Designing a minibinder for a gamma-butyrobetaine hydroxylase-like domain

The starting design is a helical minibinder of 78 residues that rests its first and third helices against the target, a gamma-butyrobetaine hydroxylase-like N-terminal domain-containing protein from Planctomycetota. All structures and effects described here are model predictions, untested by experiment.

Target sequence, possibly one domain of the full protein: MSASPIDIRALRDESRFEFVWPGGETTTLPFRFLRGRCPCANCVSENTGERLVGPEDVPADIAPVSLDTAGNYALKIGWSDNHDTGLFTWTYLKQLAHEHSQNQ

Starting design: NMLVRIFERMLEISDELADIVAERGSEEARELLIMIYETLIILANEIIEMYKKMGLHKEVSETKQLRNINRMEKKRLQ

On helix 1, the binder's E8 and L11 lie against target Y73, D15 hydrogen-bonds to target T91, and D19 forms a salt bridge with target K94. On helix 3, E62 pairs with target K76, while K64 and R67 pair with target E46. The binder's Q65, L66, N68, I69 and M72 cover a patch that includes the target's P39, C40, L87 and Y92, and the binder's E73 and R76 reach target Q95. Each mutant is made from the incumbent, the best design so far, and compared with it.

Is the effect of I6→T on affinity enhancing, neutral or detrimental? Neutral, by prediction. Position 6, on helix 1, makes no lasting contact with the target as either isoleucine or threonine, which probably explains why a smaller, more polar side chain matters so little. The starting design remains the incumbent.

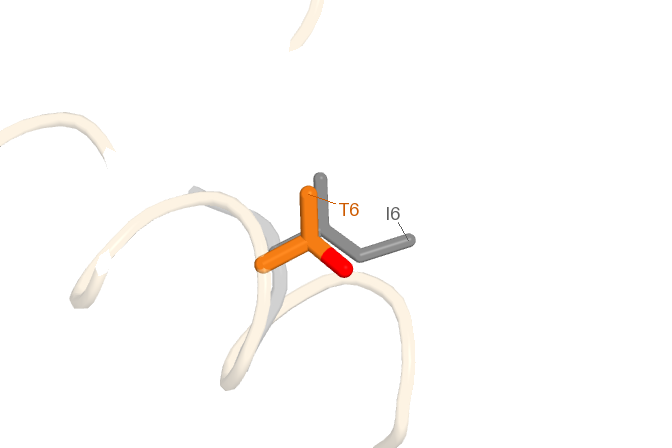
I6→T, with no target residue near enough to draw; close-ups show the old side chain in gray, the new in orange and target residues in blue. Dashes in these pictures mark polar contacts in a single prediction; the discussion ignores those that don't recur across predictions.

Would E62→W be preferred over the incumbent for engaging the target? No, the incumbent is predicted to bind better. On helix 3, E62 forms a salt bridge with target K76 and lies against target L87. Tryptophan cannot pair with the lysine's charge, a plausible reason for the decline, though the mutant has no reliable pose to inspect. The glutamate stays.

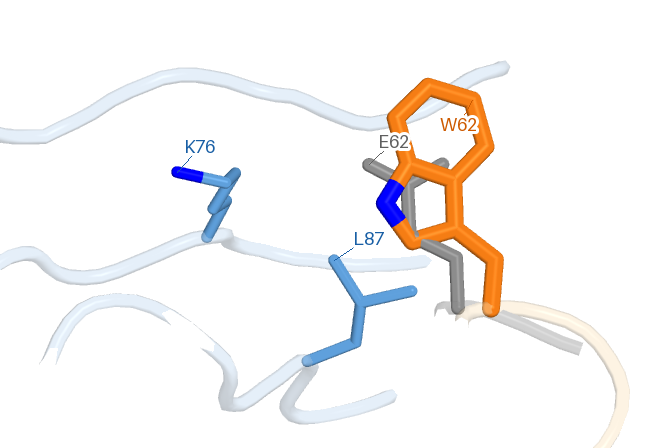
E62→W beside target K76 and L87.

Is I69→V a poorer binder than the incumbent? No, it is modelled as equivalent. I69 sits on helix 3 against the target's P39, T89 and Y92. Valine, one carbon shorter, loses T89 but keeps the other two, suggesting that nonpolar contact with the proline and tyrosine is enough here. Isoleucine is retained.

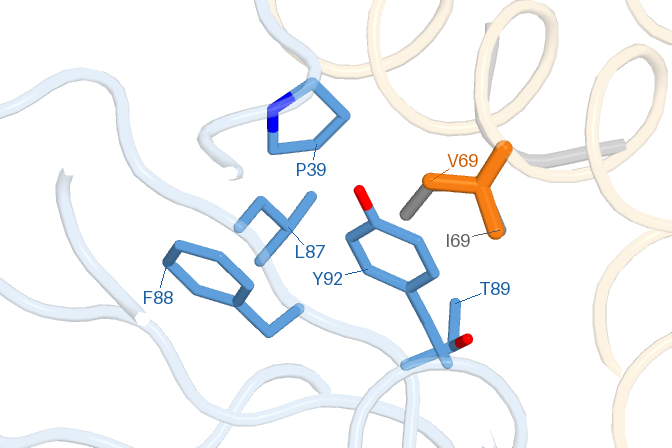
I69→V among target P39, L87, F88, T89 and Y92.

Does R76→W enhance affinity, reduce it or leave it alone? The predicted effect is neutral. Near the end of helix 3, arginine and tryptophan both rest against target Q95, so this contact seems not to need a positive charge. On helix 1, D15 gains a salt bridge to target K94 while E16 loses target M1. The change is set aside.

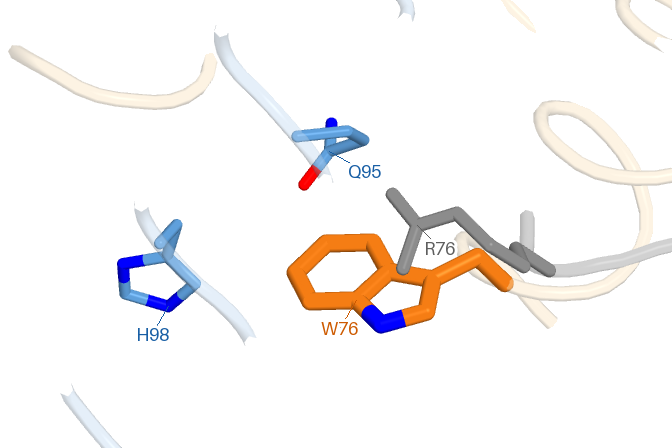
R76→W near target Q95 and H98.

Would D19→M + Q65→K be favored over the incumbent? No, the incumbent is expected to bind far better. D19 on helix 1 pairs with target K94, and Q65 on helix 3 fits against target C40 and L87, hydrogen-bonding to the backbone of T85 and L87. The mutant cannot be placed with confidence. Methionine forfeits a salt bridge, and lysine may bring a charge into a confined spot, but their effects cannot be separated. Neither is kept.

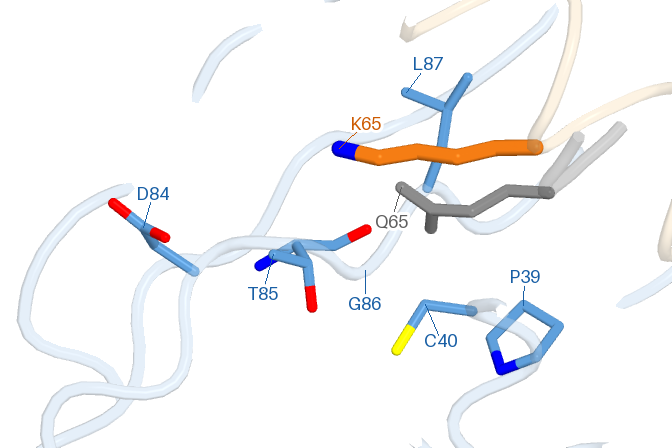
Q65→K with target P39, C40, D84, T85, G86 and L87.

Does E73→L bind more poorly than the incumbent? No, it is predicted to be a far better binder. The glutamate on helix 3 touches only target Q95, whereas leucine also settles against target T91 and Y92. A threonine methyl group and an aromatic ring probably suit a hydrocarbon side chain better than a carboxylate, which is costly to remove from water. Elsewhere, D15 adds bonds to the target's T91 backbone and K94. This mutant becomes the incumbent.

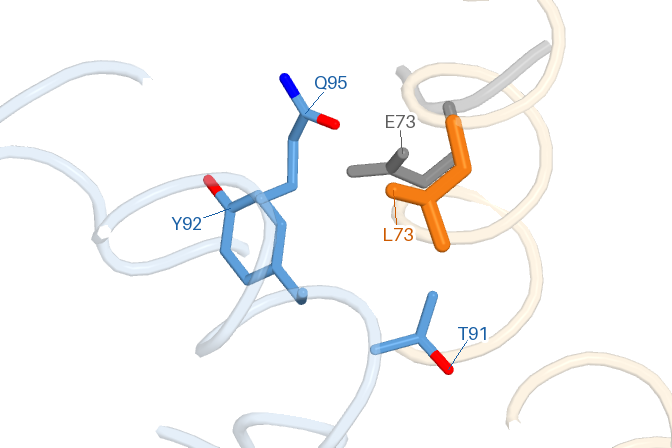
E73→L against target T91, Y92 and Q95.

Is D15→N + I36→L enhancing, neutral or detrimental for affinity? Strongly enhancing, as modelled. On helix 1, D15 hydrogen-bonds to target T91 and the A3 backbone and pairs with target K94. Asparagine gives up A3 and K94, keeps T91, and adds a bond to the target's Y73 backbone and contact with W90. The binder's A18 also meets target T91. An amide can donate hydrogen bonds as well as accept them, which may suit this backbone-lined spot. Position 36, on helix 2, has no consistent target contact before or after, but it could affect the fold, so the gain belongs to the pair. Both changes enter the incumbent.

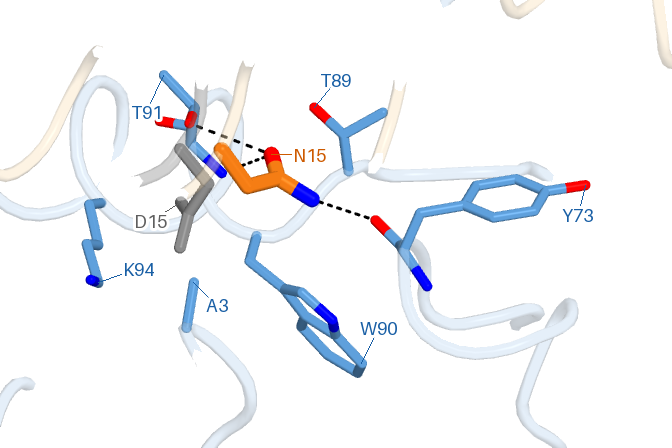
D15→N among target A3, Y73, T89, W90, T91 and K94.

Would K58→R be preferred for engaging the target? No; neither version is predicted to bind better. The change preserves the positive charge on helix 3, and neither side chain holds a stable contact with the target, so there is apparently little to gain or lose. Lysine stays.

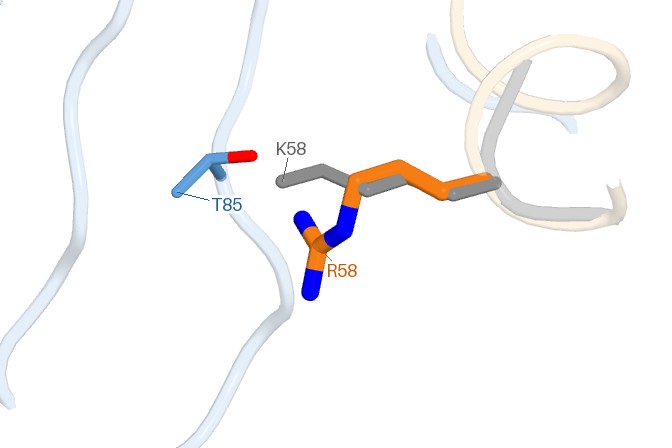
K58→R near target T85.

Is E12→W + S61→R a poorer binder than the incumbent? Yes, far poorer by prediction. On helix 1, tryptophan keeps the glutamate's contact with target N72 and adds M1. On helix 3, serine grazes target D84, and arginine merely grazes T85 instead. Meanwhile N15 loses the target's Y73 backbone and W90, and A18 leaves target T91. The added bulk may unseat helix 1, though either change could be responsible. Both are dropped.

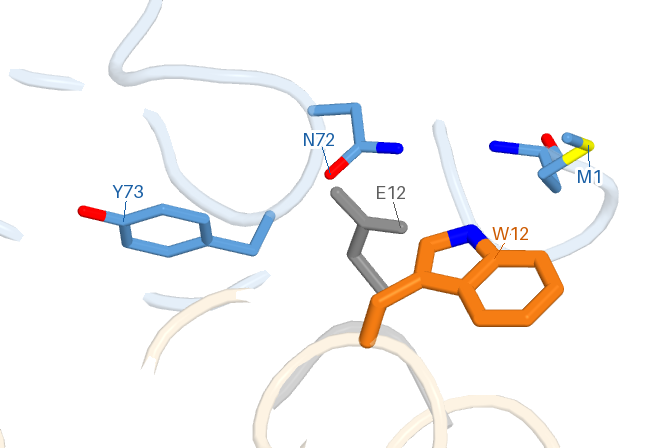
E12→W beside target M1, N72 and Y73.

Does Q65→A raise affinity, lower it or make no difference? It is predicted to raise it. Glutamine lies against target P39 and C40 and hydrogen-bonds to the backbone of T85 and L87. Alanine keeps only the packing, but nearby K64 gains contact with target A41, and N68 gains a bond to the target's V44 backbone. A small, helix-favoring residue may let helix 3 nestle against this loop, a reading consistent with the earlier setback involving lysine. This mutant is the new incumbent.

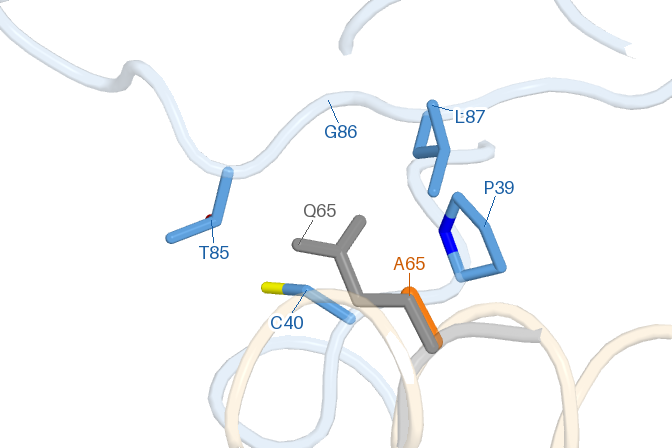
Q65→A with target P39, C40, T85, G86 and L87.

Would E16→D + R76→K be chosen over the incumbent? No; the two designs are expected to bind about equally. On helix 1, E16 only brushes the target's first residues, while aspartate hydrogen-bonds to the backbone of target A3. Lysine at binder position 76 keeps the contact with target Q95 and adds a salt bridge to E99. Polar bonds at the edge of an interface compete with water, which may be why these bring no net gain. Neither change is adopted.

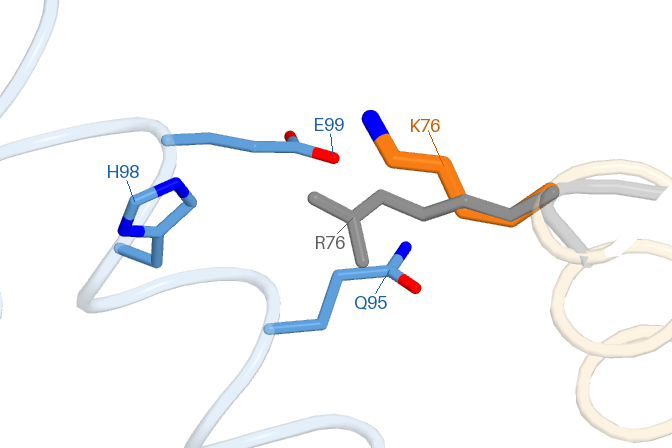
R76→K near target Q95, H98 and E99.

Does S14→I make a weaker binder than the incumbent? Yes, a weaker one is predicted. Serine on helix 1 only skims target T91, and the larger, branched isoleucine does no more. On helix 3, I69 loses its contact with target F88. That hints at a shift in how the helices sit, but the contacts give no firm explanation. Serine is kept.

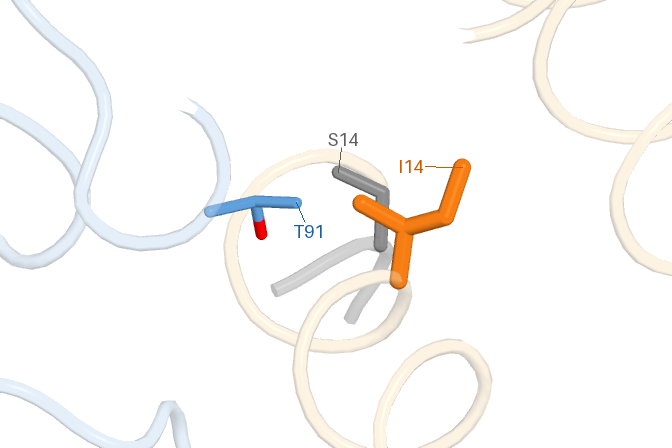
S14→I beside target T91.

Is S14→N enhancing, neutral or detrimental? Detrimental, according to the prediction. Asparagine is polar like serine and likewise makes only glancing contact with target T91. Nearby, E12 gains a hydrogen bond to target N72 but loses contact with Y73. Since both a polar and a nonpolar replacement fall short, size may matter more than polarity here. The incumbent stands.

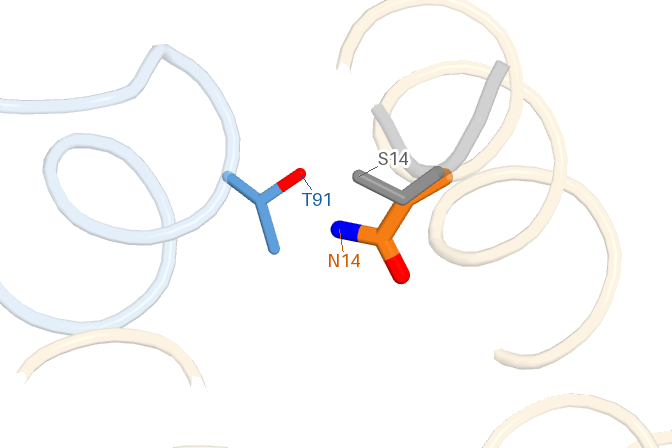
S14→N next to target T91.

Would E62→L be preferred over the incumbent? No, the incumbent binds far better in the prediction. Leucine might seem a natural partner for target L87, but it removes the salt bridge to target K76, and, as with tryptophan, no dependable pose emerges. Two uncharged replacements now point to the charge pair as a likely anchor for helix 3. E62 remains.

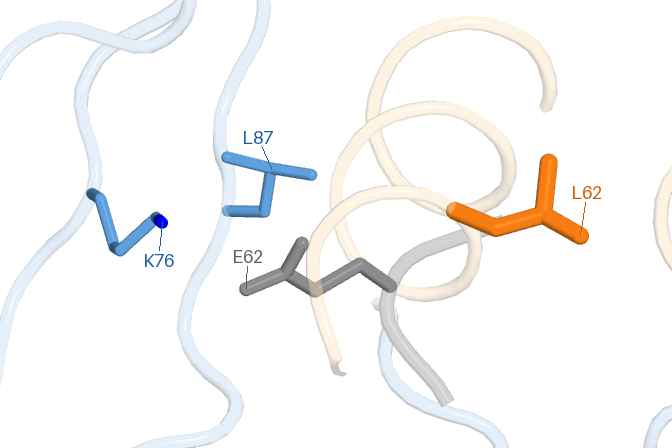
E62→L, laid onto the incumbent's pose, beside target K76 and L87.

Is L11→F a poorer binder than the incumbent? Yes, it is modelled as much poorer. L11 on helix 1 lies against target Y73, whereas phenylalanine contacts target T89 instead. E8 loses its hydrogen bond to that tyrosine, and E12 loses both target N72 and Y73. The larger, stiffer ring seems to disturb the whole group gathered around the tyrosine. Leucine stays.

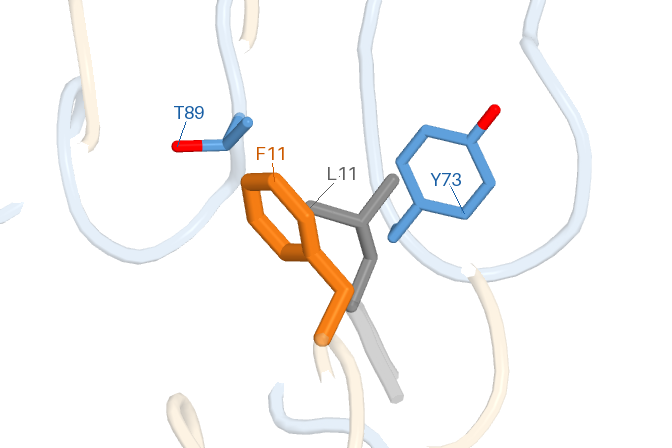
L11→F with target Y73 and T89.

Does E8→F + N68→H enhance affinity, reduce it or leave it unchanged? A large reduction is predicted. On helix 1, phenylalanine still touches target Y73 but cannot make the glutamate's hydrogen bond. On helix 3, histidine rests against target P39 and V44 without the asparagine's bonds to their backbone. K64, R71 and M72 also lose contacts along that target loop. Packing seems a poor substitute for these hydrogen bonds, although the cost of each change is unknown. Both are discarded.

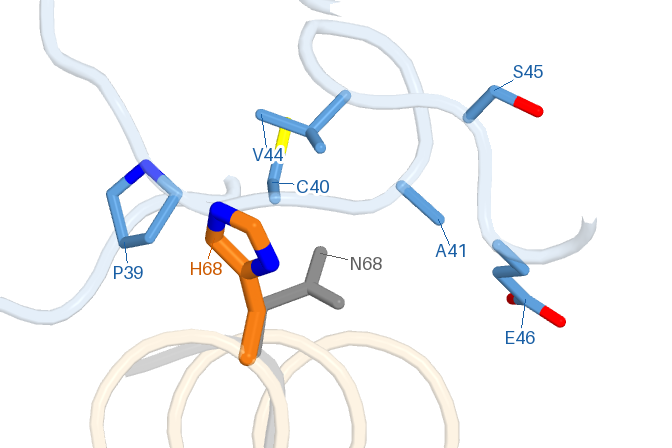
N68→H along target P39, C40, A41, V44, S45 and E46.

Would S14→D be favored for engaging the target? No, the incumbent is expected to bind better. Aspartate forms a hydrogen bond to target T91, which serine scarcely reaches. However, E12 loses its contact with target Y73, and N15 loses its bond to that residue's backbone. Like isoleucine and asparagine, aspartate is larger than serine and may nudge helix 1 out of its preferred fit. It is not carried forward.

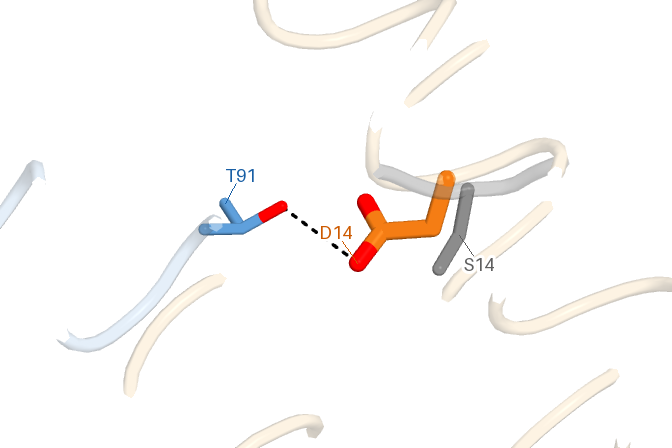
S14→D alongside target T91.

Is N15→K + L73→W a weaker binder than the incumbent? Yes, far weaker as predicted. Lysine touches target S2 and T91 but loses the asparagine's hydrogen bonds to target Y73 and T91 and its contact with W90. Tryptophan keeps the leucine's contact with target T91, adds Y92 and hydrogen-bonds to Q95. Elsewhere, E12 and A18 lose their target contacts. Two larger side chains around target T91 may crowd the interface, but the pairing hides what tryptophan would do alone. Neither is kept.

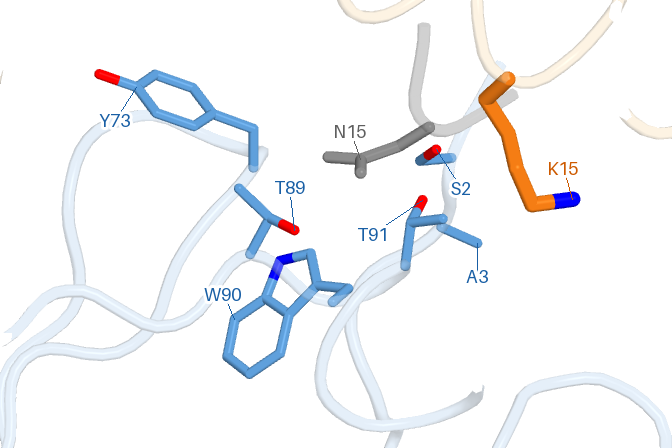
N15→K among target S2, A3, Y73, T89, W90 and T91.

The best design overall carries D15→N + I36→L + Q65→A + E73→L. It has a confidently modelled interface and is predicted to bind far better than the starting design.

Final design: NMLVRIFERMLEISNELADIVAERGSEEARELLIMLYETLIILANEIIEMYKKMGLHKEVSETKALRNINRMLKKRLQ

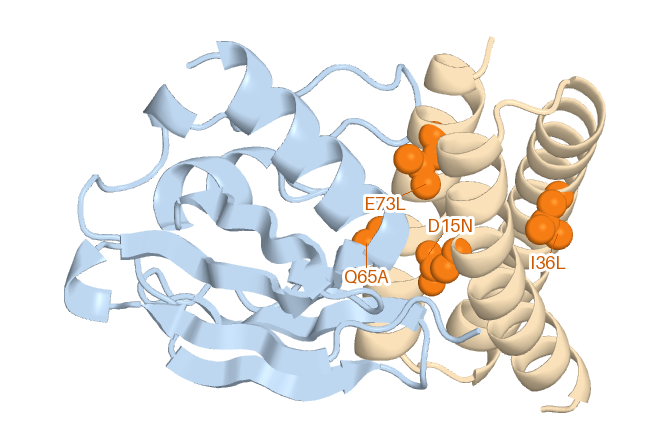
The final complex, with the target in pale blue, the binder in pale orange and the side chains that differ from the start as orange spheres.

On helix 1, the predictions favor leucine at binder position 11, against target Y73, with E8 and E12 alongside. They favor asparagine at 15, bonding to target T91 and the Y73 backbone, although that change is seen only together with I36→L. Position 14 does best as a small serine, and the best design retains the salt bridge from D19 to target K94.

On helix 3, they favor glutamate at 62 to meet target K76, alanine at 65 against target P39 and C40, isoleucine or valine at 69 against target P39 and Y92, and leucine at 73 by target T91. L66 and M72 extend this nonpolar face, N68 bonds to the backbone of the target's loop, and K64 and R67 pair with target E46. Binder positions 6, 16, 58 and 76 tolerate the changes tried without benefiting.

The predictions argue against replacing the charge at binder position 62 with a hydrophobic side chain and against enlarging 11 or 14. Less certainly, because the evidence comes from paired changes, they discourage lysine at 15 or 65 and aromatic rings at 8, 12 or 68. Overall, they favor compact side chains that fit the target's surface and leave neighboring contacts intact.